# A nanobody on the helical face of a DUF7674 protein

The surface we are looking at is mostly helix, with a tryptophan, leucines and an isoleucine set among lysines and glutamates. It belongs to our target, a DUF7674 domain-containing protein from Cytophagales, possibly just one domain of it. Every structure and binding outcome here comes from computation, not measurement.

Here is the target: MDSKILKTLKEWLPDLIATDSTKSEYEHLKHLAEYCRYPFVKEDQAKAEQIFKIISLLYASGTLHDRNAIENEFLSVLAMDEAPSSLKMHLKAFPEKLKAAYLKTILEN

And here is the starting nanobody: QVQLVESGGGLVQVGGSLRLSCVVSGSTIRGSIIGWYRQAPGKRREMVADILGPFITDYAGSVKGRFTISRDNAKKTSYLQMNNVKPEDTGVYYCRLLSGNDYWGQGTQVTVSS

Co-folded model of the target and the binder:
């Protein structure tokens, strides 16, 4: 049975996540983060914001497990080795509730 | 030609209730995030509520427990139920449709009077 995160990603991002995928929610979060790294966030700002809002909604409505999965598999991957200008672009596109978690991630790396 | 039209704004007493509607034309709302934002005089536009699905919502802290966002995909409509309104809820309320594109309505005024 798919997790809340995985069900949501399959339903609302079918162009990026196949509905019949057998990969874990962790693998999909990682791949979404890799997809949203520079230069994608500049090239398709509305799509990037859509993805970030979906992640933020899952974060805000999620259990501790969901929040930890998003922090470890999405936020950490998104921030990894990014230039300061890229990190700033991510922060500008992020909903408020996700910004604090992302800033913490950036400072710990 | 996607258009978002808000309605239901007006004058409401402190502690009262008001329901805002946002009707979308020119597109389905399935697969889209719907949000309600507000702008008070002299302040920046701020998020009030977002909805992706019936159980995937978020609210600004100042309205949580008082406001409820909902959506009816068949009617291409979102609702913002505002209960126990306060003077700080006064402002212009905008709906937003976010998919691969970002669309905004023109807003509806809500004025909370004592």
């Amino acid at each position: 049975m798919d997790s809340k995160i995985l069900k949501t990603l399959k339903e609302w991002l079918p162009d990026l996540i196949a509905t019949d995928s057998t990969k874990s929610e962790y693998e999909h979060l990682k791949h979404l983060a890799e997809y949203c790294r520079y230069p994608f966030v500049k090239e398709d700002q509305a799509k990037a914001e859509q993805i970030f809002k979906i992640i933020s909604l899952l974060y805000a409505s999620g259990t501790l497990h969901d929040r930890n999965a998003i922090e470890n598999e999405f936020l950490s991957v998104l921030a990894m080795d990014e230039a300061p200008s890229s990190l700033k672009m991510h922060l500008k596109a992020f909903p408020e509730k996700l910004k604090a978690a992302y800033l913490k991630t950036i400072l710990e790396n | 030609q996607v258009q978002l039209v808000e309605s239901g704004g007006g004058l409401v007493q402190v502690g009262g209730s008001l329901r805002l509607s946002c009707v979308v034309s020119g597109s389905t709302i399935r697969g889209s995030i719907i949000g309600w934002y507000r702008q008070a005089p002299g302040k920046r536009r701020e998020m009030v509520a977002d909805i992706l699905g019936p159980f995937i919502t978020d609210y600004a802290g100042s309205v949580k427990g008082r406001f409820t966002i909902s959506r009816d995909n068949a009617k291409k409509t979102s609702y913002l139920q505002m209960n126990n309104v306060k003077p700080e809820d006064t402002g212009v309320y905008y709906c937003r449709l976010l998919s691969g594109n970002d669309y905004w309505g023109q807003g509806t005024q809500v004025t909370v009077s004592s």

Numbering runs sequentially along each chain, with no antibody scheme. Each candidate is built on the best design so far, the template, and compared with it.

## Across the three binding loops

The starting nanobody has no reliable modelled position on the target, so we cannot yet say what its residues touch. We begin by changing its aspartate 58 to serine in CDR2, with asparagine 101 to histidine and aspartate 102 to glutamate in CDR3. Together these seem to hurt predicted binding. The placement stays uncertain, leaving no contacts to explain why.

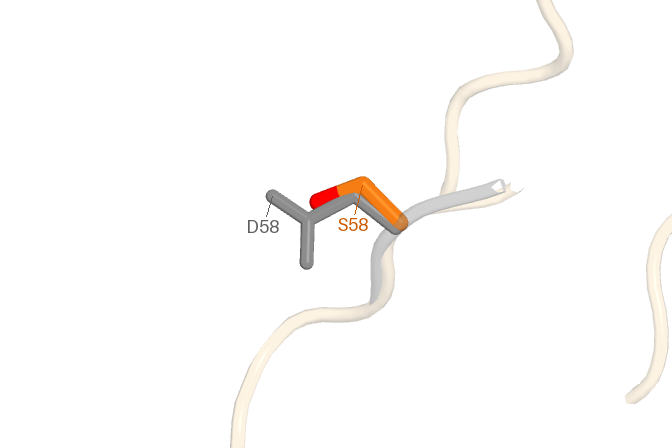
Aspartate 58 to serine, with the old binder laid onto the new pose and no target residue near enough to draw; close-ups show old side chains gray, new ones orange and target residues blue. Dashes in these pictures mark polar contacts in a single prediction; the text follows the consensus of the predictions, so the two can differ.

Next come arginine 30 to leucine in CDR1, and leucine 52 to phenylalanine and tyrosine 59 to arginine in CDR2. This candidate is predicted to bind less tightly than the template. It too lacks a dependable pose, and we cannot single out a cause.

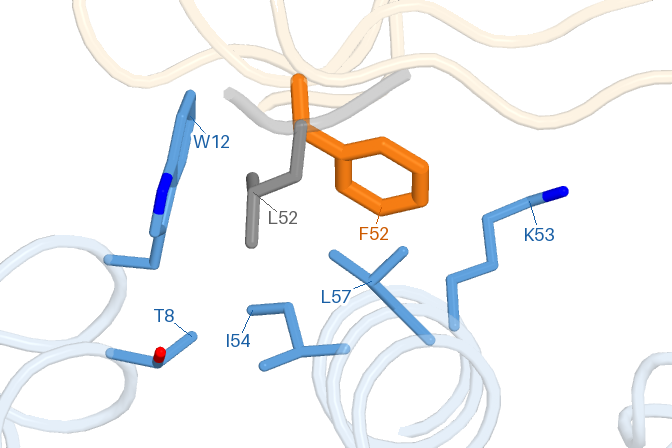
Leucine 52 to phenylalanine, with target Thr8, Trp12, Lys53, Ile54 and Leu57.

Now take arginine 96 to phenylalanine, alone, in CDR3. The model suggests that affinity ends up lower than before. A positive charge has given way to an aromatic ring, but we have no trustworthy interface in which to interpret that.

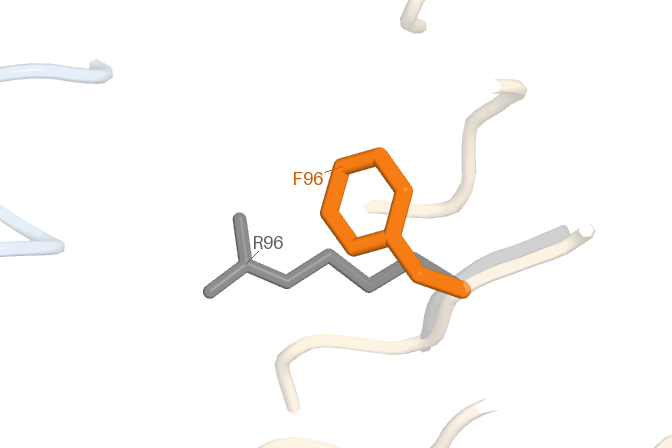
Arginine 96 to phenylalanine, the old binder laid onto the new pose, with no target residue within drawing range.

In CDR2, we change aspartate 50 to tryptophan. This appears to harm predicted binding, and the nanobody's position remains unresolved.

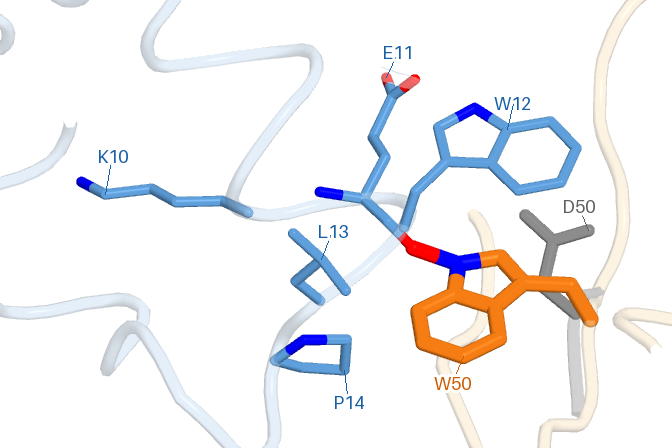
Aspartate 50 to tryptophan, the old binder laid onto the new pose, near target Glu11, Trp12 and Pro14.

The next candidate combines glycine 53 to proline, serine 99 to glycine and asparagine 101 to histidine. It is expected to bind more weakly than the template. Proline stiffens a backbone and glycine loosens it, but without a credible pose their effects are guesswork.

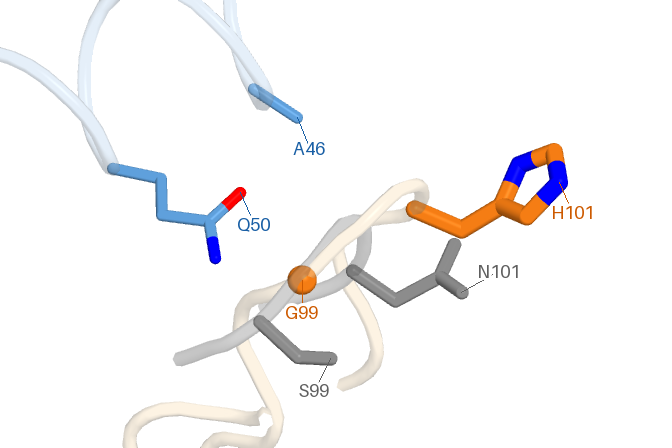
Serine 99 to glycine and asparagine 101 to histidine, with target Ala46 and Gln50.

Then we have isoleucine 56 to leucine, in CDR2. The model puts affinity higher than before, and this becomes the template. We now have a pose we can read, with the binder's Leu56 resting against target Leu57. Leucine branches one carbon farther from the backbone than isoleucine, which may fit this hydrophobic spot better.

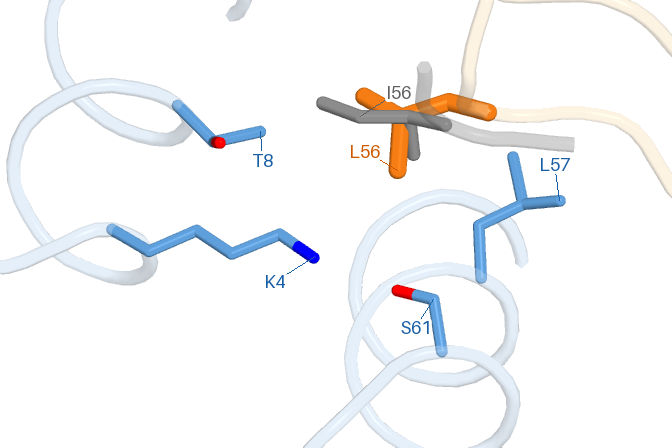
Isoleucine 56 to leucine, among target Lys4, Thr8, Leu57 and Ser61.

## Around target Trp12 and Gln50

In this template, the binder's Leu52 lies against target Trp12 and Ile54. Its Arg96 forms a salt bridge with target Glu49, close to the like charge of Lys53, and its Gly100 backbone hydrogen-bonds to Gln50. We change leucine 52 to arginine, arginine 96 to isoleucine and glycine 100 to glutamate. The set seems to hurt predicted binding badly, and the pose dissolves. Putting a charge on a hydrophobic patch and removing a salt bridge are both plausible causes.

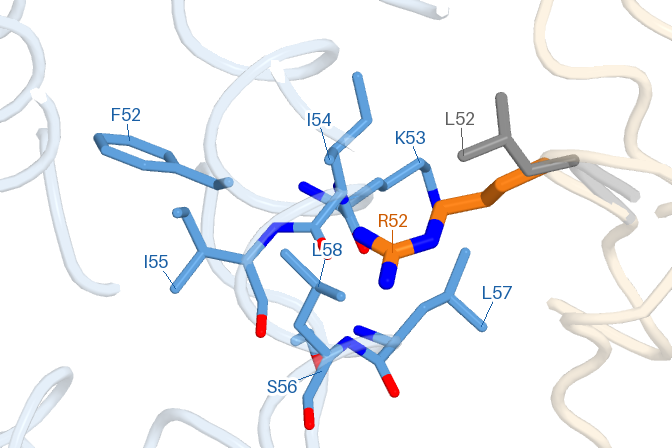
Leucine 52 to arginine, the variant laid onto the earlier pose, beside target Lys53, Ile54, Leu57 and their neighbours.

Over in CDR1, the backbone of Gly31 hydrogen-bonds to target Gln50. We try glycine 31 to threonine. The candidate is predicted to bind more tightly, so we carry it forward. Yet Thr31 only grazes target Glu11, Trp12 and Gln50, and the hydrogen bond is no longer seen. The contacts do not explain the gain, though threonine may steady the loop.

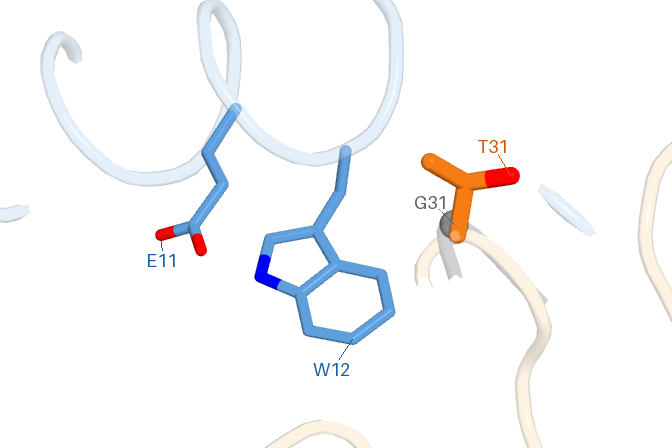
Glycine 31 to threonine, next to target Glu11 and Trp12.

Now we combine isoleucine 33 to valine, phenylalanine 55 to aspartate and serine 99 to glycine. Ile33 sits against target Gln50, Lys53 and Ile54, while Phe55 just brushes Ser61, and Ser99 brushes Gln50. Modelled affinity rises, and all three enter the template. Val33 keeps only Lys53, and the other two remain marginal. Meanwhile, the binder's Thr31 settles onto target Pro14 and regains the backbone bond to Gln50. Perhaps CDR1 seats better, but no single substitution can claim the credit.

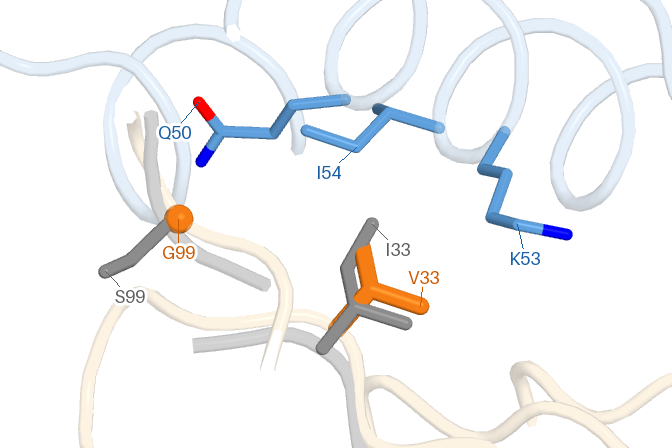
Isoleucine 33 to valine and serine 99 to glycine, with target Gln50, Lys53 and Ile54.

The binder's Arg30 only skims target Trp12. Changing arginine 30 to serine seems not to matter for predicted binding, so the template stands. Serine skims the same ring, suggesting that the long side chain adds little. Elsewhere, the binder's Asp58 stops packing against target Lys97, at no evident cost.

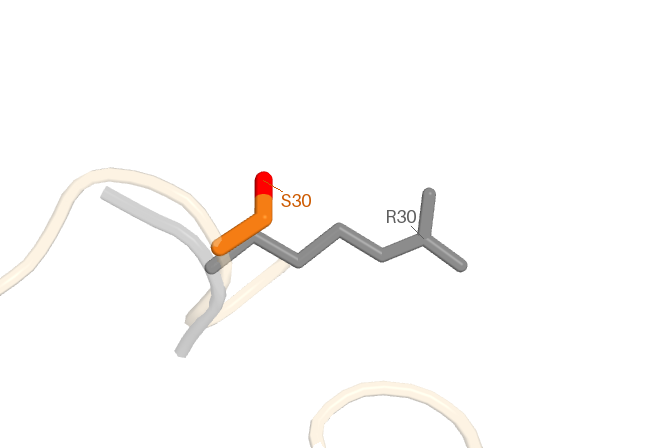
Arginine 30 to serine, with no target residue close enough to show.

## Along the helix from target Ala46 to Leu57

Recall that the binder's Thr31 meets target Pro14 and Gln50, Leu56 meets Leu57, and Arg96 pairs with Glu49. We change threonine 31 to tyrosine, leucine 56 to tyrosine and arginine 96 to lysine. This candidate is expected to bind far less tightly, and it has no reliable pose. The rings may be too bulky, or lysine may fail to reproduce arginine's reach and hydrogen bonding; we cannot tell which.

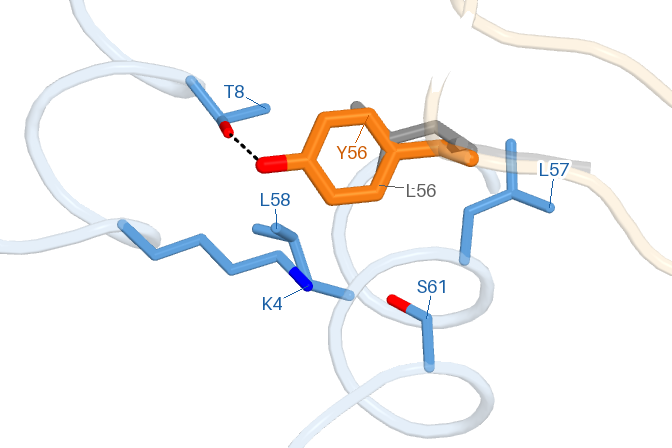
Leucine 56 to tyrosine, with target Lys4, Thr8, Leu57, Leu58 and Ser61.

The binder's Thr57 makes only glancing contact with target Leu57. With threonine 57 to alanine, the model leaves affinity where it was, and we keep the template. Alanine makes the same faint contact, so threonine's hydroxyl and methyl look dispensable.

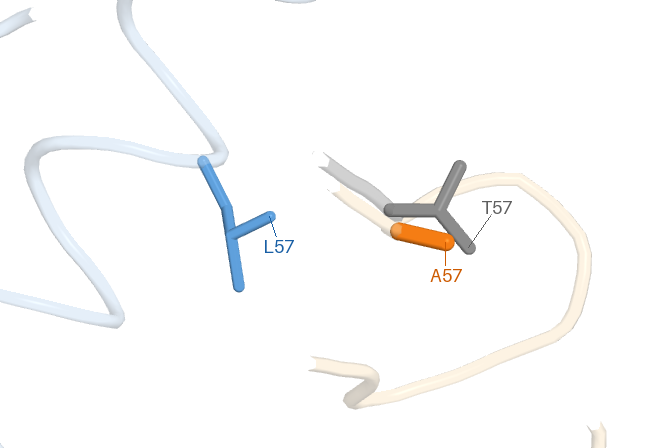
Threonine 57 to alanine, beside target Leu57.

Next we change leucine 52 to isoleucine, aspartate 58 to histidine and leucine 98 to aspartate. Leu52 covers target Trp12, Ile54 and Leu57. Asp58 lies against Lys97 and forms a salt bridge with it, and Leu98 spans Ala46, Glu49, Gln50 and Lys53. The combination appears to damage predicted binding severely, and no convincing pose survives. Reshaped packing, a lost salt bridge and a new negative charge beside target Glu49 could each contribute.

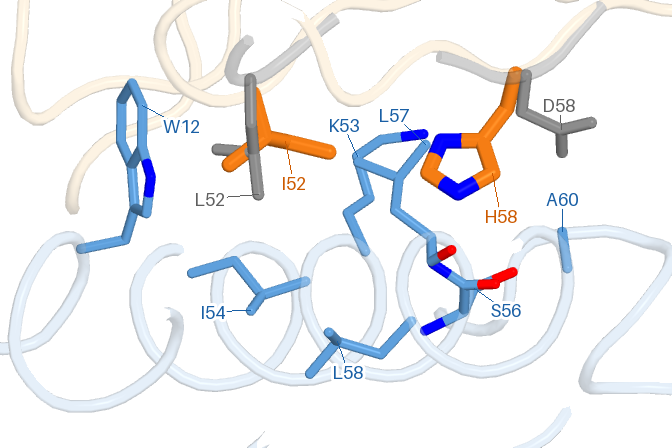
Leucine 52 to isoleucine and aspartate 58 to histidine, the variant laid onto the earlier pose, with target residues including Trp12, Ile54 and Leu57.

## The CDR2 turn and the CDR3 contacts

The binder's Gly53 lightly touches target Trp12. We make it glycine 53 to asparagine. This candidate is predicted to bind more tightly and takes over as the template. Asn53 itself still hardly meets Trp12, but the binder's Leu56 now also reaches target Lys4. The benefit may be indirect, through the shape of the loop.

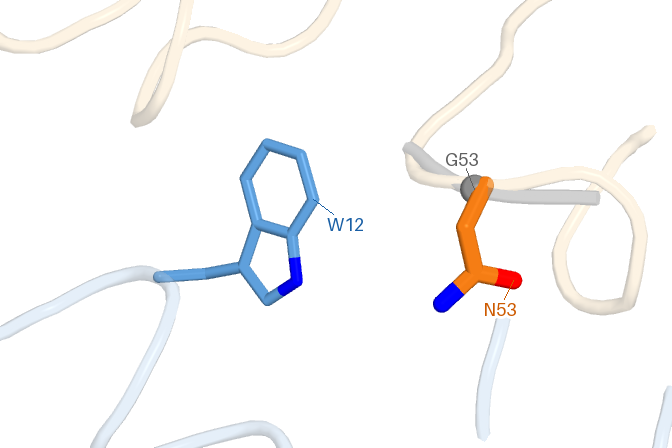
Glycine 53 to asparagine, near target Trp12.

Back in CDR3, Leu98 nestles among target Ala46, Glu49, Gln50 and Lys53, and we change leucine 98 to phenylalanine. The model suggests a much lower affinity. Phe98 packs only against Lys53. The binder's Leu52 also loses target Leu57, and its Arg96 is no longer close to Lys53. The rigid ring probably fits poorly and shifts the nanobody, so being hydrophobic is apparently not enough here.

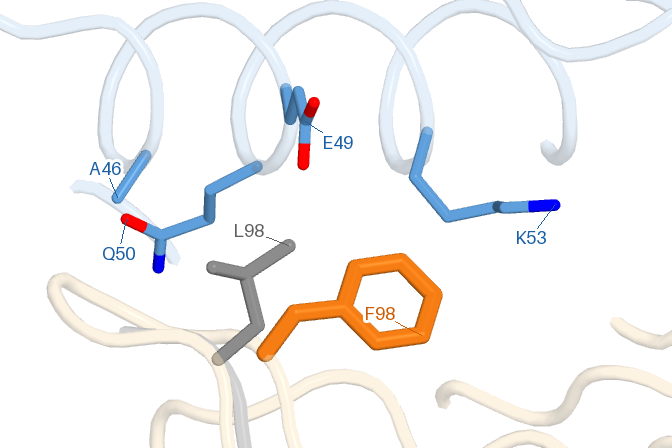
Leucine 98 to phenylalanine, with target Ala46, Glu49, Gln50 and Lys53.

Now consider asparagine 53 to serine, threonine 57 to alanine and asparagine 101 to tyrosine. The old residues only brush target Trp12, Leu57 and Ala46, respectively. Together the changes seem to make no difference to predicted binding, and none is kept. Ser53 has no persistent contact, while Ala57 and Tyr101 stay peripheral. So asparagine may not be the only residue that serves at position 53.

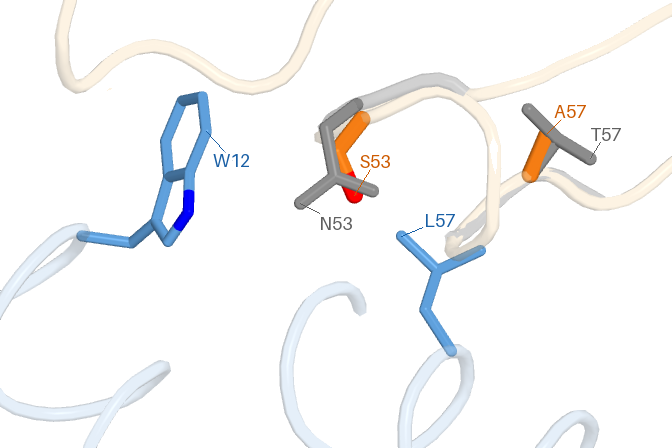
Threonine 57 to alanine and asparagine 53 to serine, with target Trp12 and Leu57.

The binder's Asp55 sits at the fringe of target Lys4 and Ser61. With aspartate 55 to asparagine, the candidate is expected to bind about as tightly as the template, which stays. Asn55 grazes only Ser61, and the binder's Leu56 lets go of Lys4. Neither the negative charge nor that extra packing appears essential.

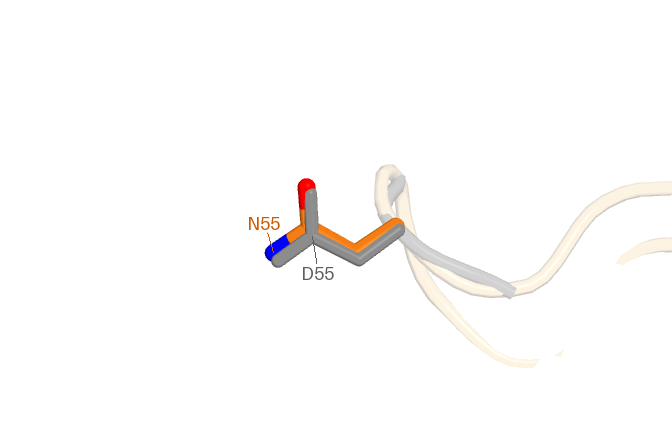
Aspartate 55 to asparagine, with no target residue near enough to appear.

We return to the binder's Arg96, paired with target Glu49 and close to Lys53, and change arginine 96 to asparagine. This seems to hurt predicted binding greatly, and the pose is lost. A short, neutral side chain cannot make the salt bridge, which probably outweighs any repulsion from Lys53. Phenylalanine, isoleucine and lysine here also came with predicted losses, although the latter two were never tried alone.

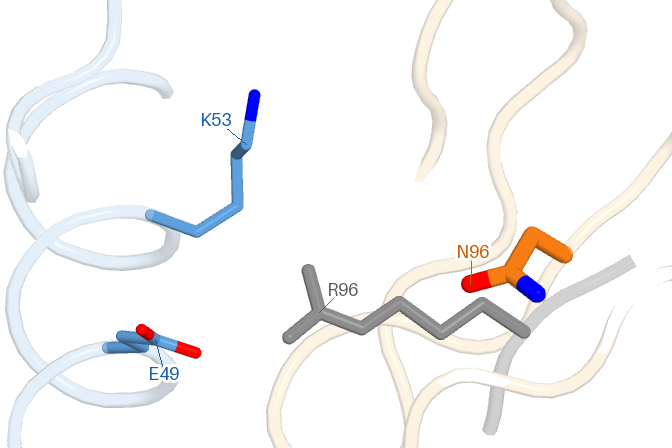
Arginine 96 to asparagine, with target Glu49 and Lys53.

## The interface as a whole

The best design carries glycine 31 to threonine, isoleucine 33 to valine, glycine 53 to asparagine, phenylalanine 55 to aspartate, isoleucine 56 to leucine and serine 99 to glycine. It is predicted to bind far better than the start, with moderate confidence in the interface.

Its sequence is: QVQLVESGGGLVQVGGSLRLSCVVSGSTIRTSVIGWYRQAPGKRREMVADILNPDLTDYAGSVKGRFTISRDNAKKTSYLQMNNVKPEDTGVYYCRLLGGNDYWGQGTQVTVSS

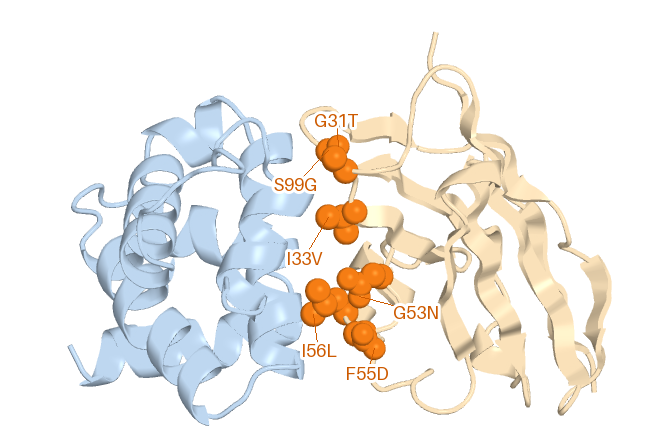
The final complex, target pale blue and binder pale orange, with side chains that differ from the start as orange spheres.

So what does this target want? The predictions favor leucines on the binder: Leu56 against target Lys4, Thr8, Leu57 and Leu58, Leu98 along the helix from Ala46 to Lys53, and, less directly tested, Leu52 over Trp12, Ile54 and Leu57.

Around those, they favor complementary charges, most clearly the binder's Arg96 opposite target Glu49. Its Asp50 and Asp58 pair with target Lys53 and Lys97. Lys53 also meets the binder's Val33 and a hydrogen bond from framework Tyr37, while framework Arg71 rests on target Trp12.

In the binder's loops, the predictions prefer threonine to glycine at 31, where it packs on target Pro14, and asparagine to glycine at 53. Backbone hydrogen bonds run from the binder's Thr31 and Gly100 to target Gln50, and from its Tyr59 to Lys97.

Binder positions 30, 55 and 57 look tolerant of the modest replacements tried. What the predictions advise against is putting a bulky ring at 50 or 98, giving up Arg96, or changing several of the central contacts at once.